User: The target is a BON domain-containing protein from Polaromonas: MPHGSAKQLEEEIAAATDHVLEWIVGIPRRQVQYSINNGWVTLTGRVGLHYKRLHAQEVVAKISGVKGVTNLIDVQPDKAVLS

The starting nanobody is: QVQLQESGGGLVMTGGSLRLSCAVSGRTSSIKIIAWFRQAPGKEREFVSGMRWSGGRTYSADSVKDRFTISRDKTKNTVYLQMNSLKPEDTAVYYCAASNWYFIGGELEEDDFTYWGQGTQVTVSS

How does it sit?

Reply: Structures and binding effects here are model predictions, and experiments might disagree. Numbering runs sequentially along each chain.

The binder's CDR3 lies along a target strand, with backbone hydrogen bonds from Tyr102 to target Tyr34 and from Ile104 to target Val32. CDR1 and CDR2 face an acidic helix, where Lys32 forms a salt bridge with target Glu10, and Arg52 and Arg57 with target Asp18. This design is our first reference. Changed residues are always the binder's, and their contact partners the target's.

User: Lys32 also hydrogen-bonds to Ile36's backbone, Ser54 grazes Glu11, and Glu107 grazes Pro28 and Arg29. True or false: Lys32Arg + Ser54Arg + Glu107Asp would cost binding.

Reply: False; predicted binding holds, and the reference stays. Arg32 keeps both contacts, probably because it preserves charge and reach. Arg54 meets Lys7 and Glu11, and Asp107's backbone bonds to Arg30, without net benefit.

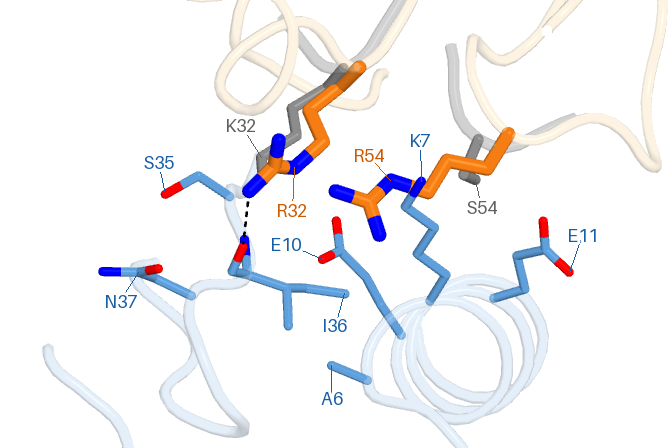
Lys32Arg + Ser54Arg near target Lys7, Glu10, Glu11 and Ile36, with old side chains gray, new ones orange and target residues blue. Each close-up shows one of several predicted models, with close polar atoms joined by dashes; a bond that most other predictions lack is treated as absent in the text.

User: In CDR3, Asn100 makes a backbone hydrogen bond with Ser35, while Tyr102 hydrogen-bonds to Glu10 and rests against Ala14, Tyr34 and Ile36. Does Ser54Gly + Asn100Ile + Tyr102Phe help or harm?

Reply: It harms predicted binding greatly, leaving no reliable pose. Phenylalanine lacks the hydroxyl for Glu10, but any of these changes could contribute.

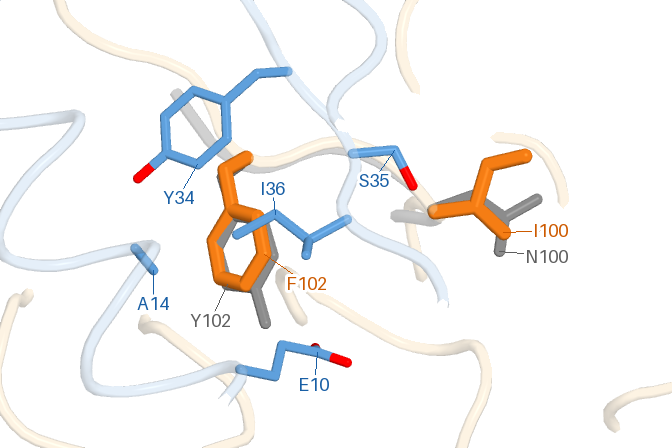
Tyr102Phe + Asn100Ile near target Glu10, Tyr34 and Ser35.

User: Gly55 brushes Glu11, and Arg57 pairs with Asp18. Does Gly55Ala + Arg57Pro + Tyr102Trp push affinity up or down?

Reply: Far down, in the prediction, with no dependable placement. Proline removes a positive charge, and tryptophan may crowd the space between helix and strand.

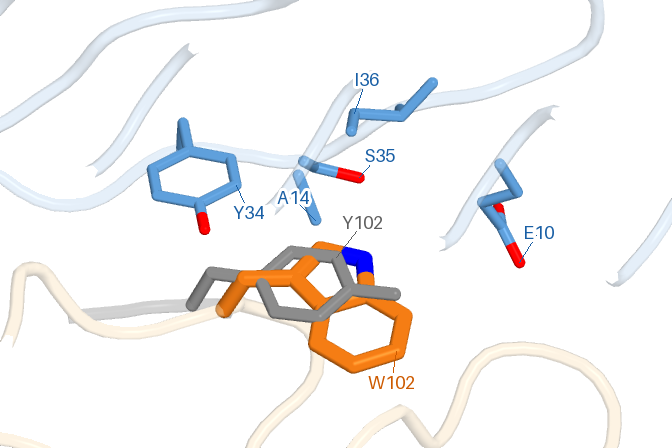
Tyr102Trp near target Glu10, Ala14 and Tyr34.

User: Gly56 also brushes Glu11, and Gly105's backbone bonds to Glu22. Would Gly55Asp + Gly56Pro + Gly105Glu make binding worse or better?

Reply: Much worse, the model suggests, and the pose is uncertain. The new acids would face acidic partners, and replacing glycines may strain the loops.

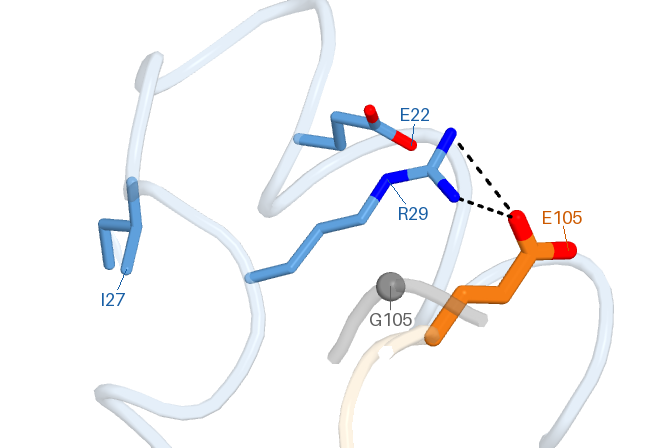
Gly105Glu near target Glu22, Ile27 and Arg29.

User: Arg52 bonds to Tyr34 as well as Asp18. True or false: Arg52Leu + Arg57Tyr + Tyr102Ala would lose binding.

Reply: True; the predicted loss is large, with no convincing complex. Asp18 loses both positive partners, and alanine probably leaves a cavity.

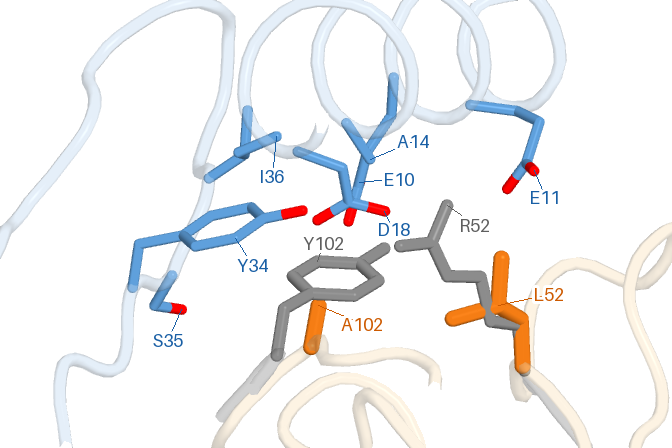
Tyr102Ala + Arg52Leu laid onto the reference pose, near target Glu10, Asp18 and Tyr34.

User: Asp111 has no lasting contact. Tell me plainly whether Lys32Arg + Gly56Ser + Asp111Ser helps or harms.

Reply: Neither, by prediction, so the reference stands. Arg32 keeps the Glu10 bridge but drops the Ile36 bond, suggesting the charge matters more. Ser56 makes no consistent contact, and Ser111 only skims Arg30.

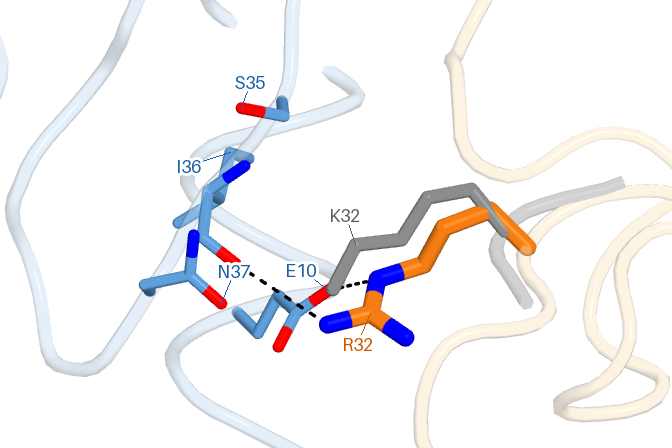
Lys32Arg near target Glu10 and Ile36.

User: Trp101 covers Gln33, Tyr34, Ser35, Thr42 and Thr44. Which way does Arg52Trp + Trp101Gln + Gly105Lys move affinity?

Reply: Sharply down, as modelled, without a trustworthy pose. Glutamine probably cannot cover the strands as a broad ring does, and an Asp18 partner disappears too.

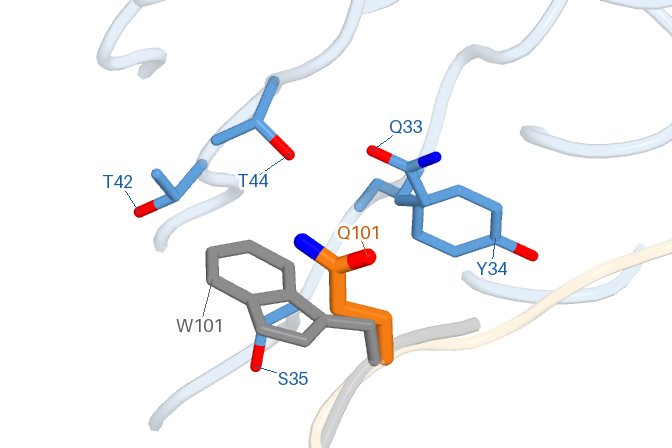
Trp101Gln laid onto the reference pose, near target Gln33, Ser35 and Thr44.

User: Lys32 pairs with Glu10. Hypothetically, is Lys32Glu + Ser54Gly + Glu107Asp worse or better?

Reply: Predicted to be far worse, with placement unresolved. Asp107 is tolerated in an earlier design, so repulsion between Glu32 and target Glu10 is a likelier cause, though Gly54 may contribute.

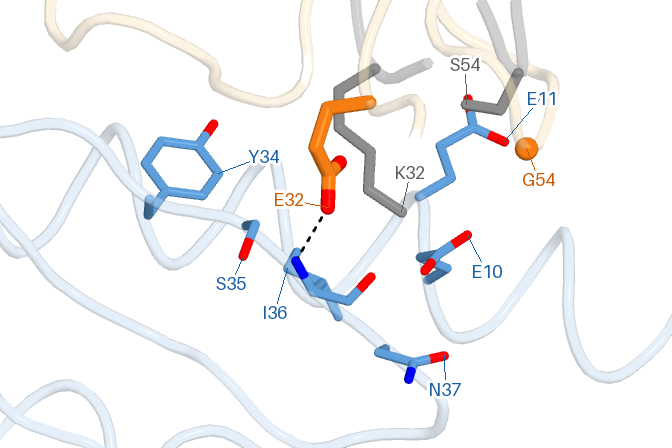
Lys32Glu + Ser54Gly near target Glu10 and Glu11.

User: True or false: Lys32Asn + Trp101Gln + Glu107Trp, altering the Glu10 partner, the ring over the strands and a marginal contact, would cost binding.

Reply: True; computed binding falls steeply, and no clear pose emerges. Losing both charge and ring is a plausible explanation.

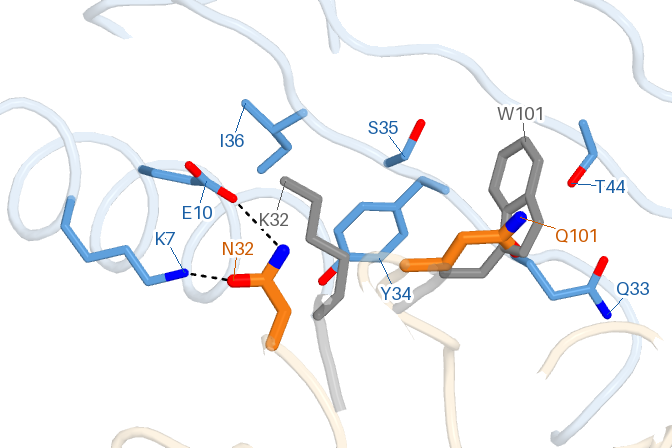
Trp101Gln + Lys32Asn near target Glu10, Gln33 and Thr44.

User: CDR1's Ile31 and Ile34 have no regular target contact, and Ser54 grazes Glu11. Does Ile31Val + Ile34Val + Ser54Arg help or harm?

Reply: It helps predicted binding, and this becomes the reference. Arg54 lies against Lys7 and bridges to Glu10, while binder Ile104 loses its Val32 contacts. Added positive charge should suit the acidic helix, but the earlier Arg54 design shows no gain, so the valines may matter indirectly despite making no steady contact.

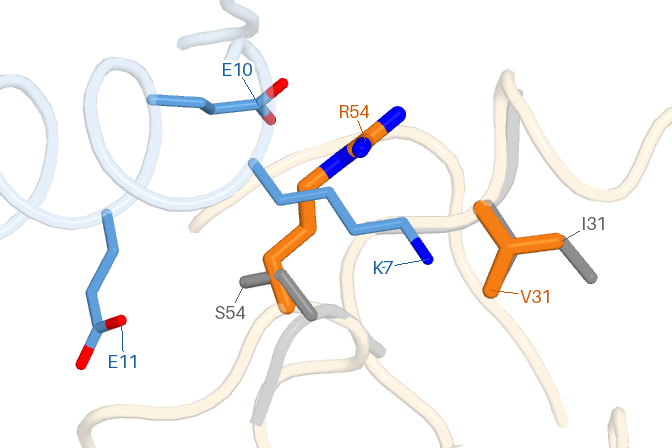
Ser54Arg + Ile31Val with target Lys7, Glu10 and Glu11.

User: In this reference, Tyr102 bonds to Glu10, Phe103 leans on Gln33, and Asp112 pairs with Arg30. Does Tyr102Phe + Phe103Ser + Asp112Lys send affinity up or down?

Reply: Down, according to the model. Phe102 keeps its packing and backbone bond but loses the Glu10 bond. Ser103 makes only glancing contacts, and Lys112 trades the salt bridge for contact with Gln33. Each loss could matter.

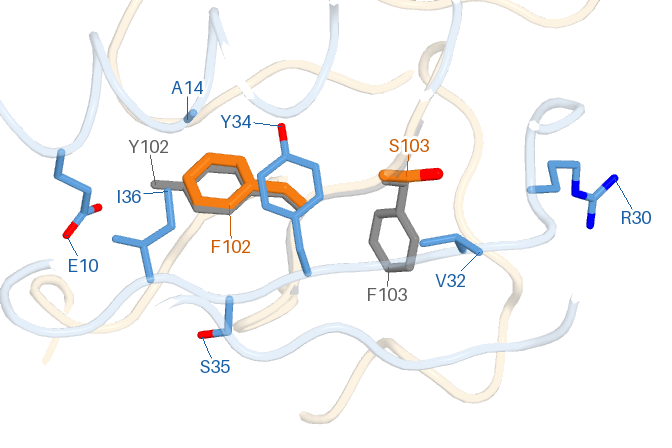
Tyr102Phe + Phe103Ser near target Glu10, Val32 and Tyr34.

User: Gly55 still only brushes Glu11. Would Gly55Lys + Tyr102Ser + Asp112Lys be worse or better?

Reply: Far worse in the prediction, with no settled pose. Serine retains a hydroxyl but presumably lacks tyrosine's reach and bulk.

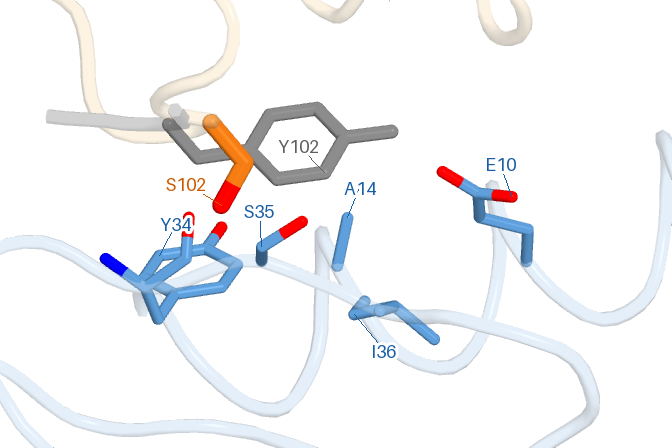
Tyr102Ser laid onto the reference pose, near target Glu10, Ala14 and Tyr34.

User: Arg52 pairs with Asp18, Arg54 with Glu10, and Gly56's backbone now bonds to Glu11. True or false: Arg52Glu + Arg54Trp + Gly56Tyr would cost binding.

Reply: True, predicted binding weakens. Glu52 loses contact, Trp54 rests on Lys7 and Glu10, and Tyr56 on Glu11. Aromatic packing apparently cannot replace the salt bridges.

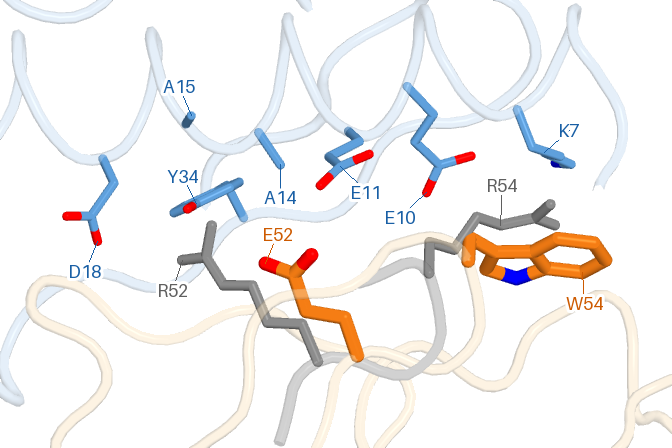
Arg54Trp + Arg52Glu near target Lys7, Glu10 and Asp18.

User: Arg57 also pairs with Asp18. Does Arg54Asn + Gly55Asn + Arg57Lys help or harm?

Reply: It harms modelled binding severely, and the pose becomes unreliable. Lysine preserves charge, so the lost Arg54 or Gly55 is more suspect. Every design replacing Gly55 so far fares badly, perhaps because the loop needs its flexibility.

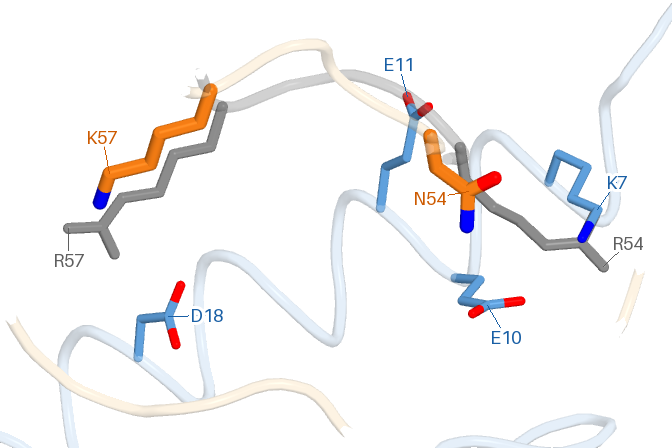
Arg54Asn + Arg57Lys near target Glu10, Glu11 and Asp18.

User: Arg52, Gly56 and Tyr102 hydrogen-bond to Tyr34, Glu11 and Glu10 respectively. Is affinity up or down with Arg52Lys + Gly56Leu + Tyr102Phe?

Reply: Down, as computed. Lys52 keeps the Asp18 bridge, but those hydrogen bonds all vanish, although Gly55 picks up one to Glu11. Charge and ring shape alone seem insufficient.

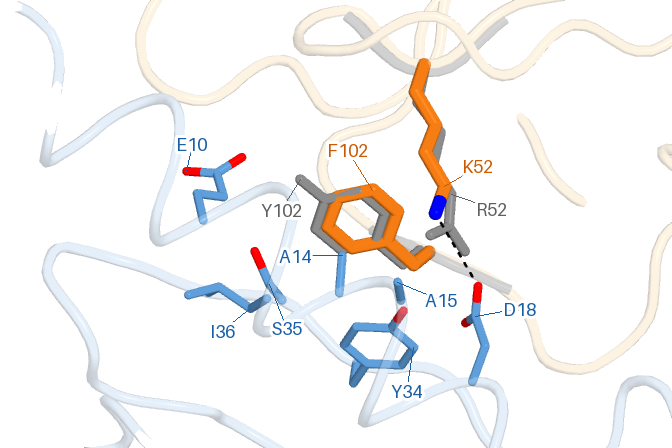
Tyr102Phe + Arg52Lys near target Glu10, Asp18 and Tyr34.

User: Lys32 contacts Glu10 and Ile36, binder Ile33 has no stable contact, and Arg57 pairs with Asp18. Would Lys32Arg + Ile33Thr + Arg57Lys be worse or better?

Reply: Far better, the model predicts, making this the reference. Arg32 and Lys57 keep the salt bridges, and Thr33 makes no steady contact. Arg54 shifts from Glu10 to Glu11, while Tyr102 gains packing against Glu10. These modest shifts do not explain so large a gain, and no change can be credited alone.

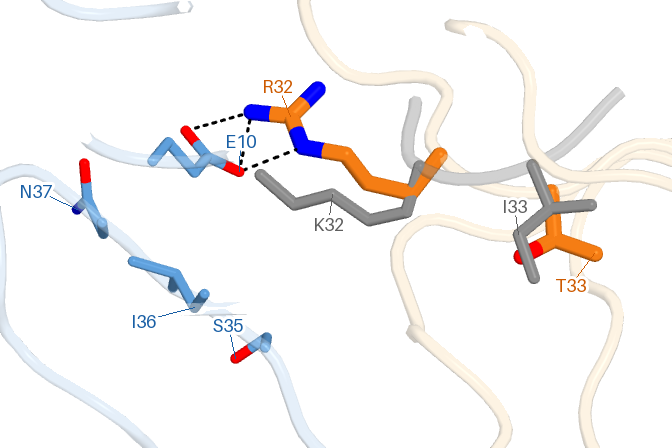
Lys32Arg + Ile33Thr with target Glu10, Ser35 and Ile36.

User: Arg54 now bridges to Glu11 beside the like-charged Lys7. Asn100 skims Tyr34 and Ser35, and Gly106 skims Arg29 and Arg30. True or false: Arg54Tyr + Asn100Asp + Gly106Pro would cost binding.

Reply: True, predicted binding drops. Tyr54 still touches Lys7 and Glu11, Asp100 grazes Ser35, and Pro106 meets Arg29. Losing the salt bridge may outweigh relieving the repulsion.

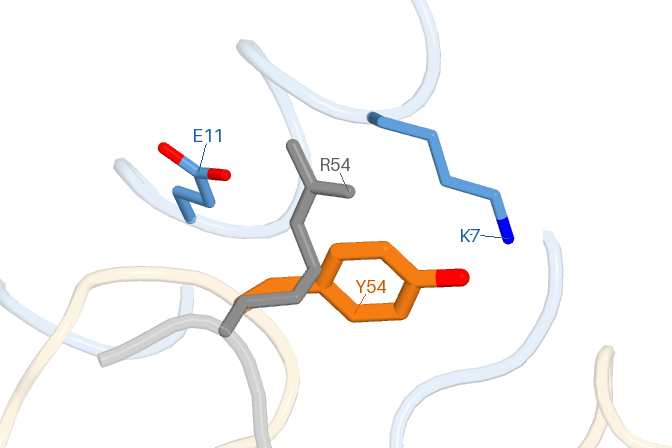
Arg54Tyr near target Lys7 and Glu11.

User: Which design is best overall, and what does this target want?

Reply: The best carries Ile31Val + Lys32Arg + Ile33Thr + Ile34Val + Ser54Arg + Arg57Lys, with a confidently modelled interface and far better predicted binding than the start: QVQLQESGGGLVMTGGSLRLSCAVSGRTSSVRTVAWFRQAPGKEREFVSGMRWRGGKTYSADSVKDRFTISRDKTKNTVYLQMNSLKPEDTAVYYCAASNWYFIGGELEEDDFTYWGQGTQVTVSS

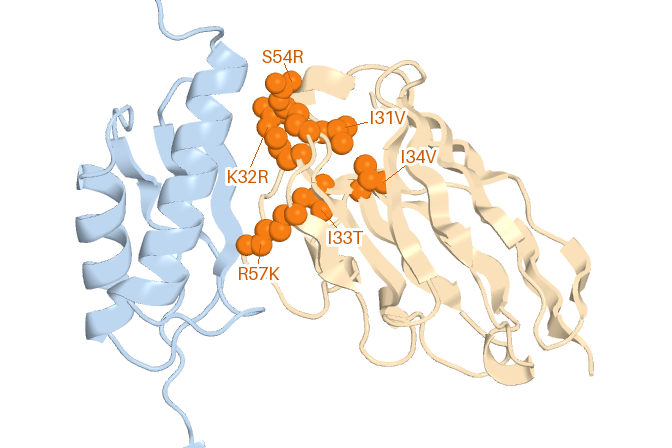
The final complex, with target pale blue, binder pale orange and changed side chains as orange spheres.

The predictions favor positive binder residues along the acidic helix: Arg32 for target Glu10, Arg54 for Glu11, and Arg52 and Lys57 for Asp18. In CDR3, they favor broad Trp101 over the strands and Tyr102, whose ring packs while its hydroxyl reaches target Glu10. Phe103 against target Gln33 and hydrophobic Ile104 against Leu21, Glu22 and Val32 extend that surface.

Smaller residues at binder positions 31, 33 and 34 accompany the gains, possibly by adjusting CDR1. Because changes always come in groups, individual roles remain inferences. The predictions argue against placing acids opposite the helix, removing its positive partners, or replacing Trp101, Tyr102, Gly55 or Gly105.